The target is the plasmid stabilization system protein of Methanosaeta sp. PtaU1.Bin112: MTPYRPALSKKLKAKMEKIYRKDRQLYDALMKKISEILNDPHHYKPLKHDLKGFYRVHIEKSFVMIFSVEENSNIVKFIDLDHHDEIYRRK

The starting binder was this nanobody: QVQLVESGGGSVQAGGSLRLSCAASGKTLRDYLVGWFRQAPGKEREGVAALGAAIRYAYYADSVKGRFTVSLDNAKNTVYLQMNSLKPEDTALYYCAAKRLGFDDFDKPEDYDYWGQGTQVTVSA

Folding the sequences together gives this model.
């Protein structure tokens, strides 16, 4: 297994710190998904067009996490977490 | 509020093995990024290995890859550094350290919140 190094954006770090304090179940789900991504980031289908190199994954039924893969340095950068309720309320 | 105690250091001949332990009290290490650092006389402290058990991630410096292995015994709340095929250049004071959250900069000592006292490893030619 080729290890990818994880990196978290400052925005995601801040969100995860709040989640750790307020929703341990979501935090554990995030950690599990991060582990799955690091094991095989190419299992996931990248976004297209202006977002090439970015990926999205669902976490539980309410959240979507965005990440990118930097192949030259073997880094997976975890960028942000979106709550689906914000998106669905706009509709 | 996490206390870390290293043990398992000692003297060994080149080619030998040692296992270092980092036992924690207060909080479970499964929730932390645990790093191993070392400092040889006259050199800066350098990152050796790190374990993010919750994300099943392990990092190793190039100089120790294939020789060192980091693991967690969750029941004992203890992280191990298994050091095989030891070389004289592995001689150093070894520290464990822990931080919550943040997987980047795993080899930067200034980012870690809790530190052990260190355990000496000496490898004879």
């Amino acid at each position: 297994m080729t290890p990818y190094r994880p990196a978290l954006s400052k925005k995601l770090k801040a969100k995860m710190e709040k989640i750790y304090r307020k929703d341990r179940q979501l935090y554990d789900a995030l950690m599990k998904k991060i582990s799955e991504i690091l094991n095989d980031p190419h299992h996931y289908k990248p976004l297209k067009h202006d977002l090439k190199g970015f990926y999205r994954v669902h976490i539980e039924k309410s959240f979507v996490m965005i990440f990118s893969v930097e192949e030259n340095s073997n880094i997976v950068k975890f960028i942000d977490l979106d709550h689906h309720d914000e998106i669905y309320r706009r509709k | 509020q996490v206390q870390l105690v290293e043990s398992g250091g000692g003297s060994v001949q080149a080619g030998g093995s040692l296992r270092l332990s980092c036992a924690a009290s207060g909080k479970t290490l499964r929730d932390y990024l645990v790093g191993w650092f070392r400092q040889a006389p006259g050199k800066e402290r350098e990152g050796v290995a790190a374990l993010g058990a919750a994300i099943r991630y392990a990092y190793y410096a190039d100089s120790v890859k294939g020789r060192f292995t980091v693991s967690l015994d969750n029941a004992k709340n203890t992280v191990y550094l298994q050091m095989n095929s030891l070389k004289p250049e592995d001689t150093a004071l070894y520290y464990c350290a822990a931080k919550r959250l943040g997987f980047d900069d795993f080899d930067k000592p200034e980012d870690y919140d809790y530190w052990g006292q260190g355990t000496q490893v000496t490898v004879s030619a």

The site combined a target strand, Arg5 to Leu8, with a helical surface running from Lys13 to Leu38. The nanobody's CDR2 lay against target Pro6, Met31 and Ile34, its CDR3 reached from the strand across to Tyr20, and its CDR1 sat beside Arg24. Residues are numbered sequentially along each chain, not by an antibody scheme. All structures and outcomes here are a model's predictions, plausible but untested by experiment.

## Variant 1: D104S

Asp104 in CDR3, which rested on target Ala7 and formed a salt bridge with Lys13, was changed to serine. Predicted binding was much weaker than for the starting design, and the nanobody could not be placed reliably. Serine is short and neutral, so losing the negative charge near the lysine was the likely cause.

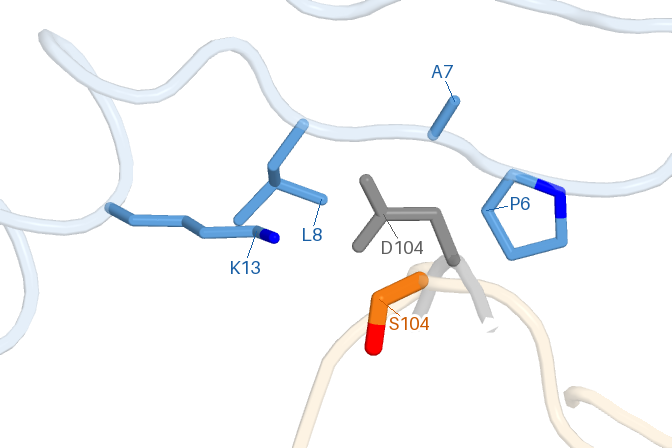
D104S, overlaid on the earlier pose, with the old side chain gray, the new one orange and target Pro6, Ala7, Leu8 and Lys13 blue. Only one of the repeated predictions is pictured each time, with dashes for its possible hydrogen bonds; some don't hold up in repeat predictions, and the text doesn't count them.

## Variant 2: Y57M and F103V

Two aromatic residues were replaced together. Tyr57 in CDR2, lying on target Arg5 and Pro6, became methionine, and Phe103 in CDR3, touching Pro6, Leu8 and Met31, became valine. The calculation disfavored the pair and gave no dependable pose. Removing both rings probably left the area around target Pro6 poorly covered, although the cost cannot be assigned to either mutation.

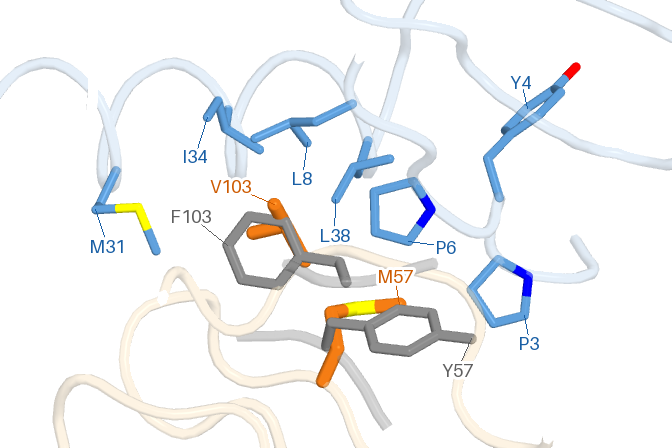
Y57M and F103V near target Tyr4, Pro6, Leu8, Met31 and Ile34.

## Variant 3: I55E

Ile55 in CDR2 sat among target Pro6, Met31 and Ile34, with its backbone hydrogen-bonded to Ser35. With glutamate there, the modelled interface deteriorated sharply and no clear binding mode remained. A carboxylate would presumably have to shed water to enter this nonpolar patch, with no countercharge to repay it.

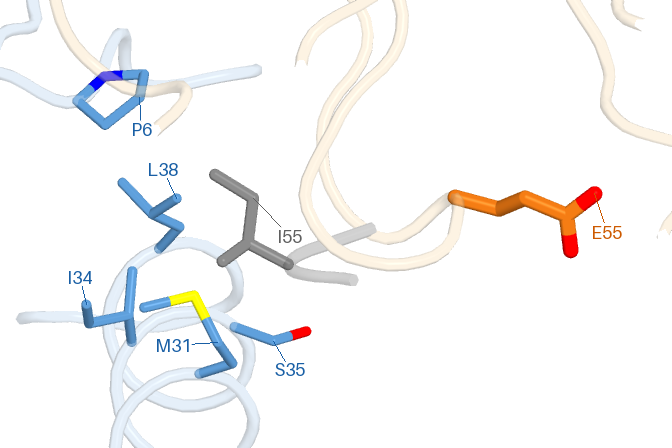
I55E, superposed on the earlier pose, with target Pro6, Met31, Ile34 and Ser35.

## Variant 4: A54S

The neighboring CDR2 residue, Ala54, leaned on target Met31 and was mutated to serine. The predicted effect was negative. The pose was too uncertain to show new contacts, but a hydroxyl is plausibly a poorer partner for methionine than a plain methyl group.

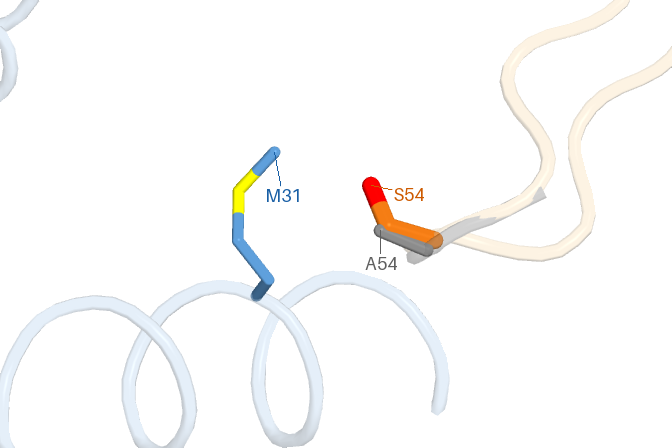
A54S beside target Met31.

## Variant 5: I55N

Asparagine replaced the binder's Ile55 against target Pro6, Met31 and Ile34. It was strongly disfavored by the calculation, which did not settle on a pose. Since asparagine is neutral and close to isoleucine in size, polarity even without charge seemed enough to spoil this contact.

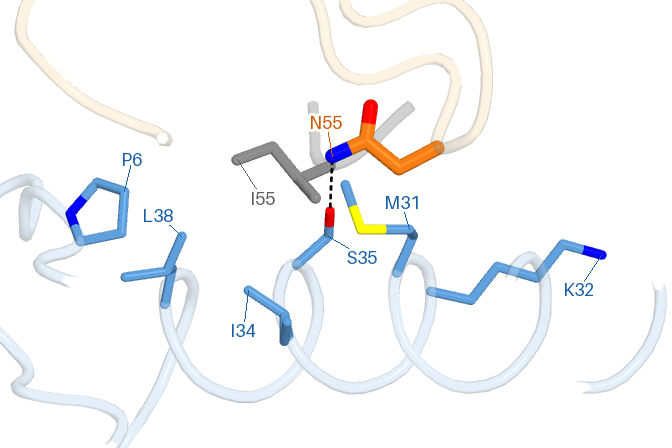
I55N among target Pro6, Met31, Ile34, Ser35 and Leu38.

## Variant 6: G52Y

Gly52 in CDR2, which had no consistent contact with the target, became tyrosine. Predicted binding was stronger, making this the best design so far, and G52Y was carried forward.

The new ring lay on target Met31. Elsewhere, binder Tyr57 reached target Tyr4, binder Phe103 added Ala7 and Ile34, and binder Arg30 was no longer close to the like-charged Arg24. Aromatic rings pair well with methionine, so the tyrosine probably filled unused space and helped seat the surrounding loops.

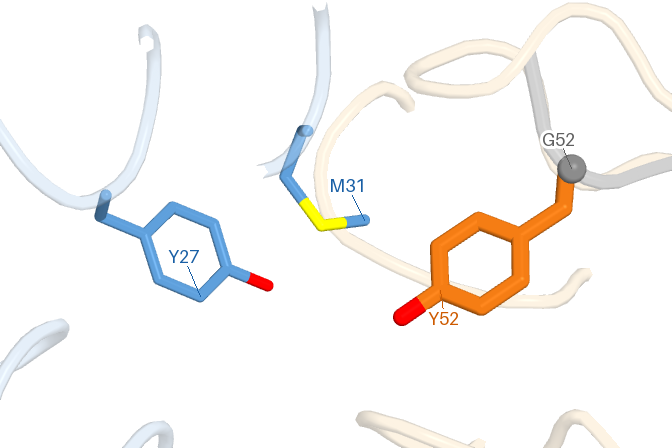
G52Y with target Tyr27 and Met31.

## Variant 7: I55Q

In the Tyr52 design, binder Ile55 touched target Leu38 as well as Pro6, Met31 and Ile34. Exchanging it for glutamine had a large negative predicted effect, and the complex had no trustworthy geometry. Glutamine's extra length over asparagine apparently did not solve the problem of putting an amide among hydrophobic side chains.

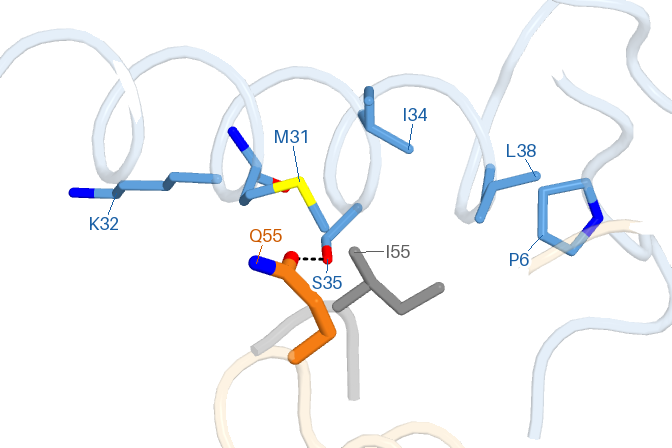
I55Q facing target Pro6, Met31, Ile34, Ser35 and Leu38.

## Variant 8: A54L

Binder Ala54, still against target Met31, was enlarged to leucine. Predicted binding was essentially unchanged, and the mutation was not kept. Leucine touched the same methionine and found no new partner, while binder Arg30 returned to the vicinity of target Arg24. Taken with the serine result, this suggested that the position tolerated nonpolar bulk better than polarity.

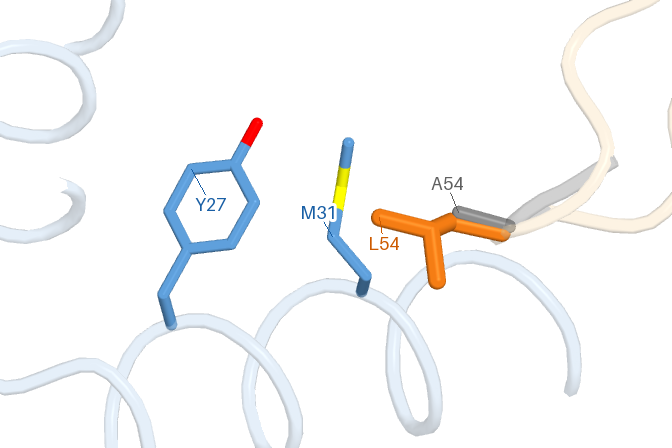
A54L next to target Tyr27 and Met31.

## Variant 9: I55D

Aspartate was put in place of binder Ile55, in the patch formed by target Pro6, Met31, Ile34 and Leu38. Predicted binding became far weaker, with no reliable placement of the nanobody. As with glutamate, the probable cost was burying a charge while giving up hydrophobic packing.

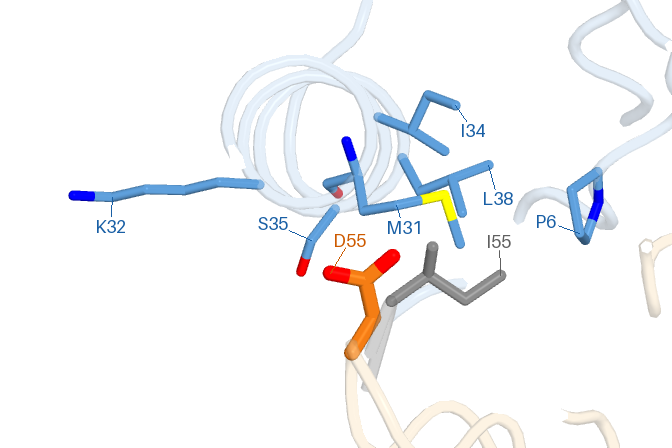
I55D, laid onto the earlier pose, with target Pro6, Met31, Ile34 and Leu38.

## Variant 10: I55W

The same isoleucine, with its nonpolar contacts and its backbone hydrogen bond to target Ser35, was changed to tryptophan. The modelled interface deteriorated, though less than with the polar replacements.

The indole kept the old packing partners, reached target Leu8 and hydrogen-bonded to the backbone of Met31, and the bond to Ser35 now came from binder Ala54. However, binder Ala54 and Phe103 both lost Met31, and binder Tyr57 lost Tyr4. The large ring seems to have made its contacts at its neighbors' expense.

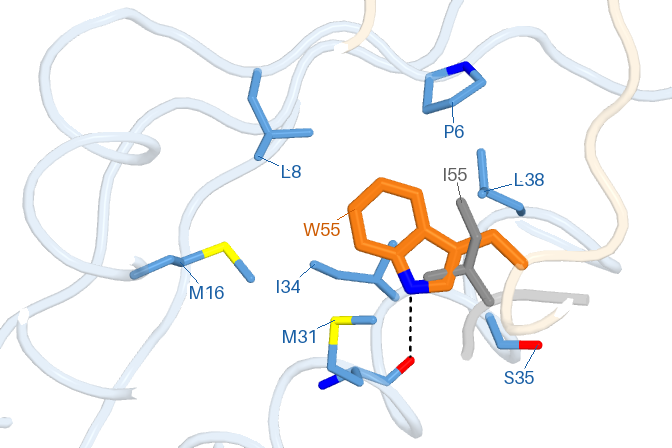
I55W with target Pro6, Leu8, Met31, Ile34, Ser35 and Leu38.

## Variant 11: Y57Q and R100N

Binder Tyr57, spread over target Tyr4, Arg5 and Pro6, became glutamine, while Arg100 in CDR3, lying against Tyr20, became asparagine. Together they were disfavored by the calculation.

Gln57 hydrogen-bonded to the backbone of target Tyr4 and touched Pro6 and Leu38, but Asn100 only grazed Tyr20 and Tyr27. Binder Ile55 lost its bond to Ser35, binder Ala54 left Met31, and binder Arg30 again approached Arg24. Smaller amides probably supplied too little packing surface, though either mutation could have been responsible.

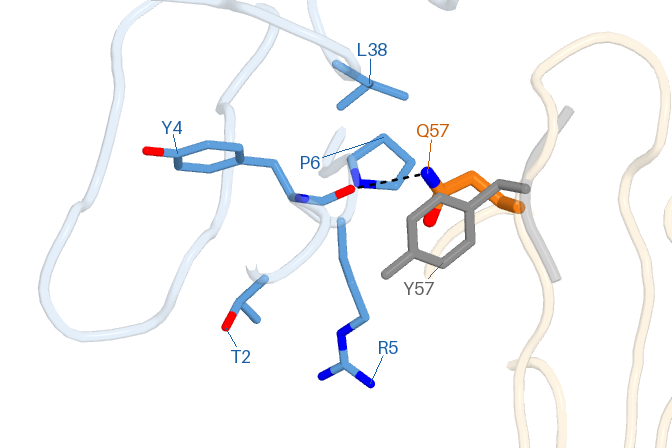
Y57Q alongside target Tyr4, Arg5, Pro6 and Leu38.

## Variant 12: R100F

Binder Arg100, whose partner was target Tyr20, was mutated on its own to phenylalanine. The modelled interface improved, and R100F joined G52Y in the best design so far.

Phe100 lay against both Tyr20 and Glu17, suggesting that a flat ring covered this helical surface better than a flexible, charged chain. The gain came despite binder Lys99 nearing target Lys13, binder Ala54 and Phe103 easing off Met31, and binder Tyr57 leaving Tyr4.

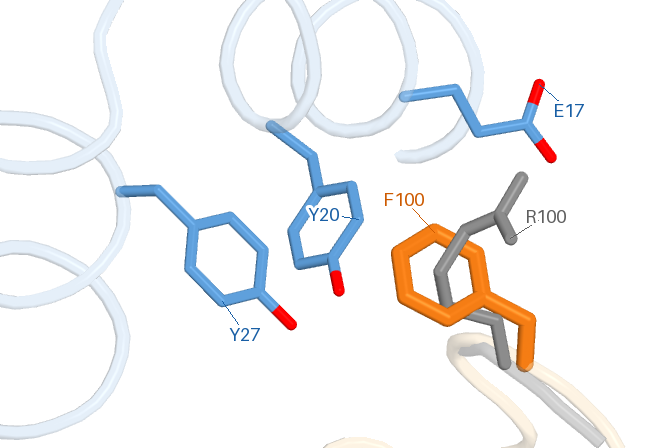
R100F with target Glu17, Tyr20 and Tyr27.

## Variant 13: A54L and L101D

Binder Ala54, now only brushing target Met31 and Ser35, became leucine, and Leu101 in CDR3, nestled among Lys13, Met16, Glu17 and Tyr27, became aspartate. The predicted effect was strongly negative, and no convincing pose emerged. A54L alone had been neutral in an earlier background, which points to L101D. Aspartate would remove packing against target Met16 and bring a negative charge close to Glu17.

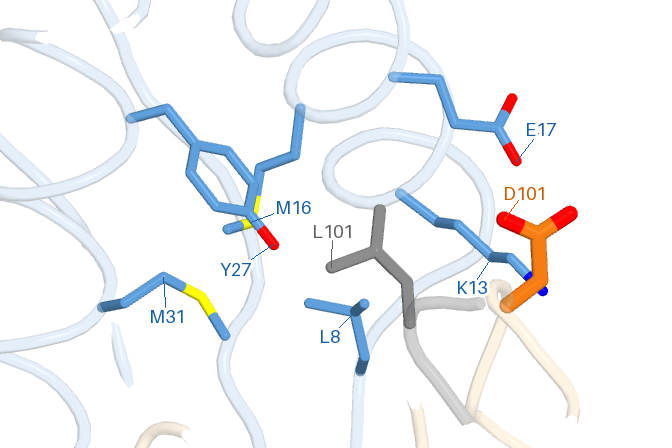
L101D, overlaid on the earlier pose, with target Lys13, Met16, Glu17 and Tyr27.

## Variant 14: K99R

Lys99 in CDR3, near the positive charge of target Lys13, was swapped for arginine. The calculation had no real preference, so lysine stayed. Arginine remained close to Lys13, presumably preserving any repulsion, and binder Leu101 lost its contact with target Tyr27 at no evident cost.

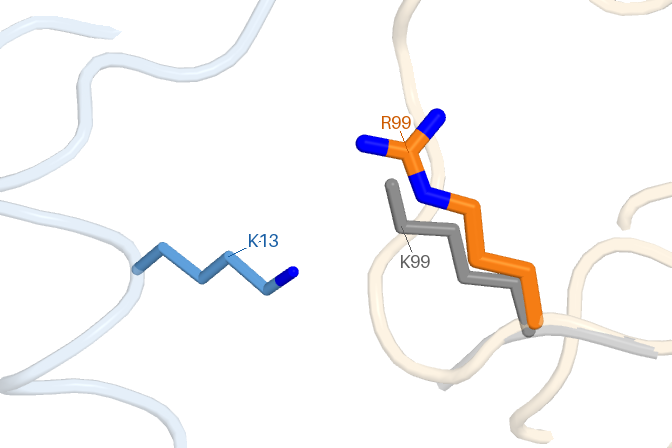
K99R near target Lys13.

## Variant 15: L101I

Binder Leu101, in contact with target Lys13, Met16, Glu17 and Tyr27, was changed to its isomer isoleucine. Predicted binding stayed about level, and leucine was retained.

Ile101 kept all those partners except Tyr27 and added a backbone hydrogen bond to Lys13. Binder Asp31 gained a hydrogen bond to target Tyr20, binder Ala54 regained Met31, and binder Lys99 moved away from Lys13, but binder Ile55 lost packing against Ser35 and Leu38. These gains and losses may simply have cancelled.

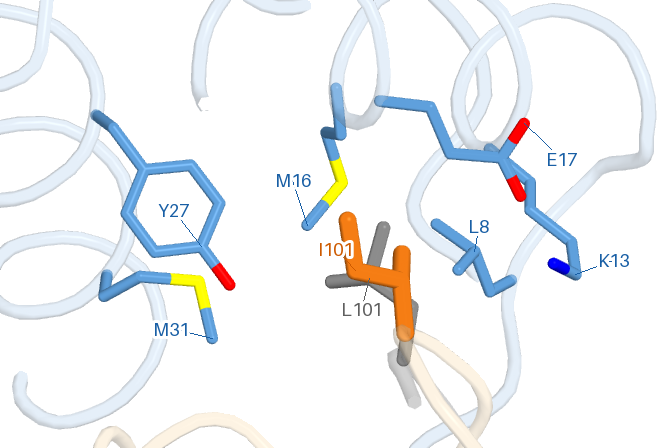
L101I among target Leu8, Lys13, Met16, Glu17 and Tyr27.

## Variant 16: Y57F and D111E

Binder Tyr57, resting on target Arg5 and Pro6, became phenylalanine, and Asp111 in CDR3, which had no lasting target contact, became glutamate. The calculation favored the pair, and both entered the best design so far.

Phe57 made the same contacts without the hydroxyl, and Glu111 still had no steady partner on the target. Binder Phe103 recovered target Met31, while binder Leu101 lost Tyr27. These small shifts do not clearly explain the gain, and neither mutation can be credited alone.

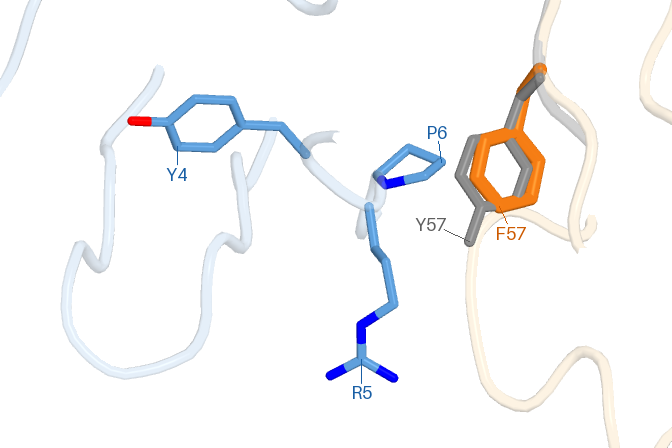
Y57F against target Tyr4, Arg5 and Pro6.

## Variant 17: L101F

Binder Leu101, by now touching target Leu8, Lys13, Met16 and Glu17, was replaced with phenylalanine. Predicted binding was much weaker. The ring gave up Glu17 and reached Tyr27 and Met31, and binder Lys99 drew away from Lys13. Those contacts hardly account for so large a loss, but since isoleucine was tolerated, the broad, rigid ring may have fitted the space poorly.

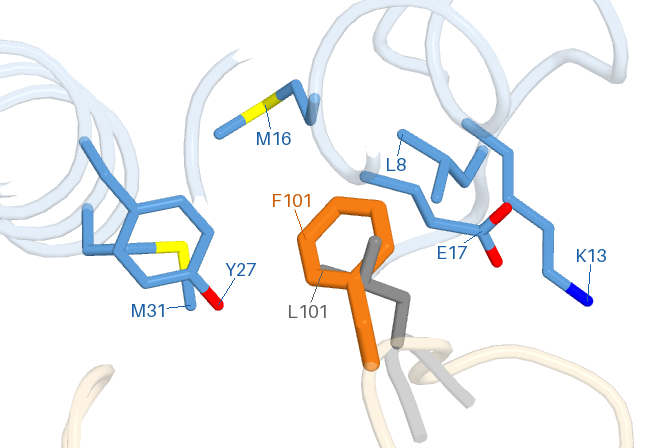
L101F with target Leu8, Lys13, Met16, Tyr27 and Met31.

## Variant 18: R56L

Arg56 in CDR2, hydrogen-bonded to target Ser35, was mutated to leucine. The predicted effect was negligible, and arginine was kept. Leucine lost the bond and only skimmed the serine, implying that the bond was worth little, as is common where water can substitute for a polar partner.

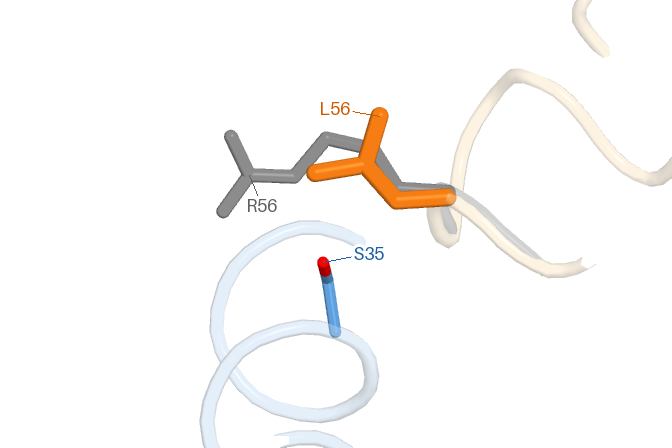
R56L beside target Ser35.

## Variant 19: A53Y and D104E

Ala53 in CDR2, with no regular target contact, became tyrosine, and binder Asp104, which at this stage touched only target Ala7, became glutamate. The modelled interface neither improved nor deteriorated appreciably, and the pair was not adopted.

Tyr53 found no partner, while Glu104 kept Ala7 and hydrogen-bonded to the backbone of target Leu8. Binder Ala54 and Phe100 picked up Met31 and Tyr27, respectively, and binder Ile55 lost packing against Ser35. Glutamate may have been tolerated because, unlike serine, it preserved the negative charge.

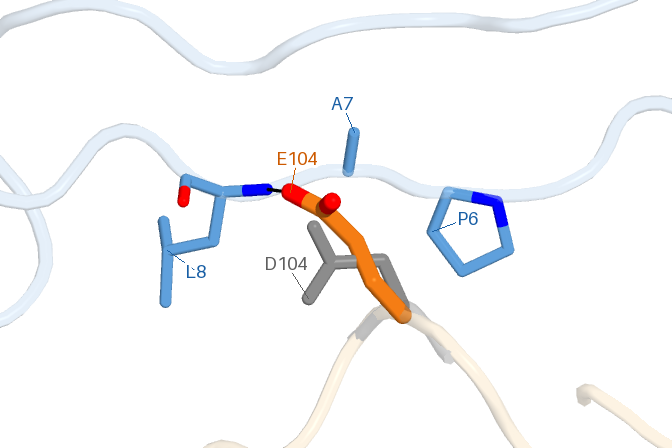
D104E along target Pro6, Ala7 and Leu8.

## The final design and what the target wants

The best design overall carried G52Y, Y57F, R100F and D111E: QVQLVESGGGSVQAGGSLRLSCAASGKTLRDYLVGWFRQAPGKEREGVAALYAAIRFAYYADSVKGRFTVSLDNAKNTVYLQMNSLKPEDTALYYCAAKFLGFDDFDKPEEYDYWGQGTQVTVSA

Its predicted binding was much stronger than that of the starting nanobody, although confidence in the modelled interface was only moderate.

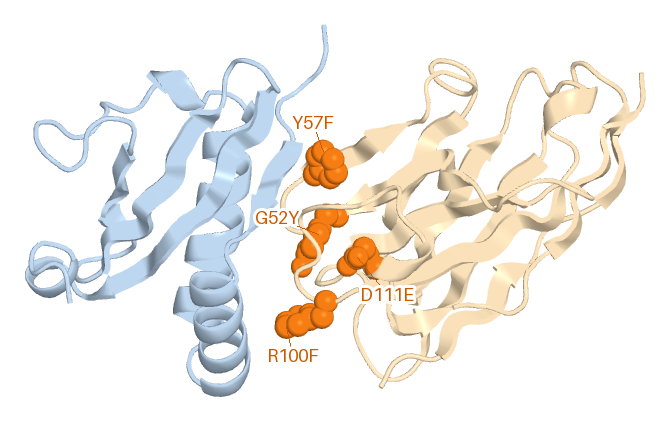
The final complex, with the target pale blue, the binder pale orange and the side chains that differ from the start as orange spheres.

The predictions favor a binder that covers the target's nonpolar surface between strand and helices with closely fitting hydrophobic side chains. Binder Ile55 suits the patch of Pro6, Met31, Ile34 and Leu38, and position 101 prefers leucine or isoleucine against target Lys13, Met16 and Glu17. Binder Phe103 spans target Pro6 to Leu8, Met31, Ile34 and Phe78, although it was never mutated alone.

Around this core, the calculation favors aromatic rings: tyrosine at 52 on target Met31, phenylalanine at 100 on Glu17 and Tyr20, and probably a ring at 57 on Arg5 and Pro6, where the evidence comes only from paired mutations. An acidic residue appears preferable at 104, even though its original salt bridge did not persist. Binder Asp31 also pairs with target Tyr20 and Arg24, and binder Phe106 rests on Arg5, but neither was varied.

The changes to avoid, by these predictions, are polar or acidic residues at 55, serine at 54 or 104, probably aspartate at 101, and oversized rings at 55 or 101. Leucine at 54 or 56 and arginine at 99 are tolerated but bring no predicted gain.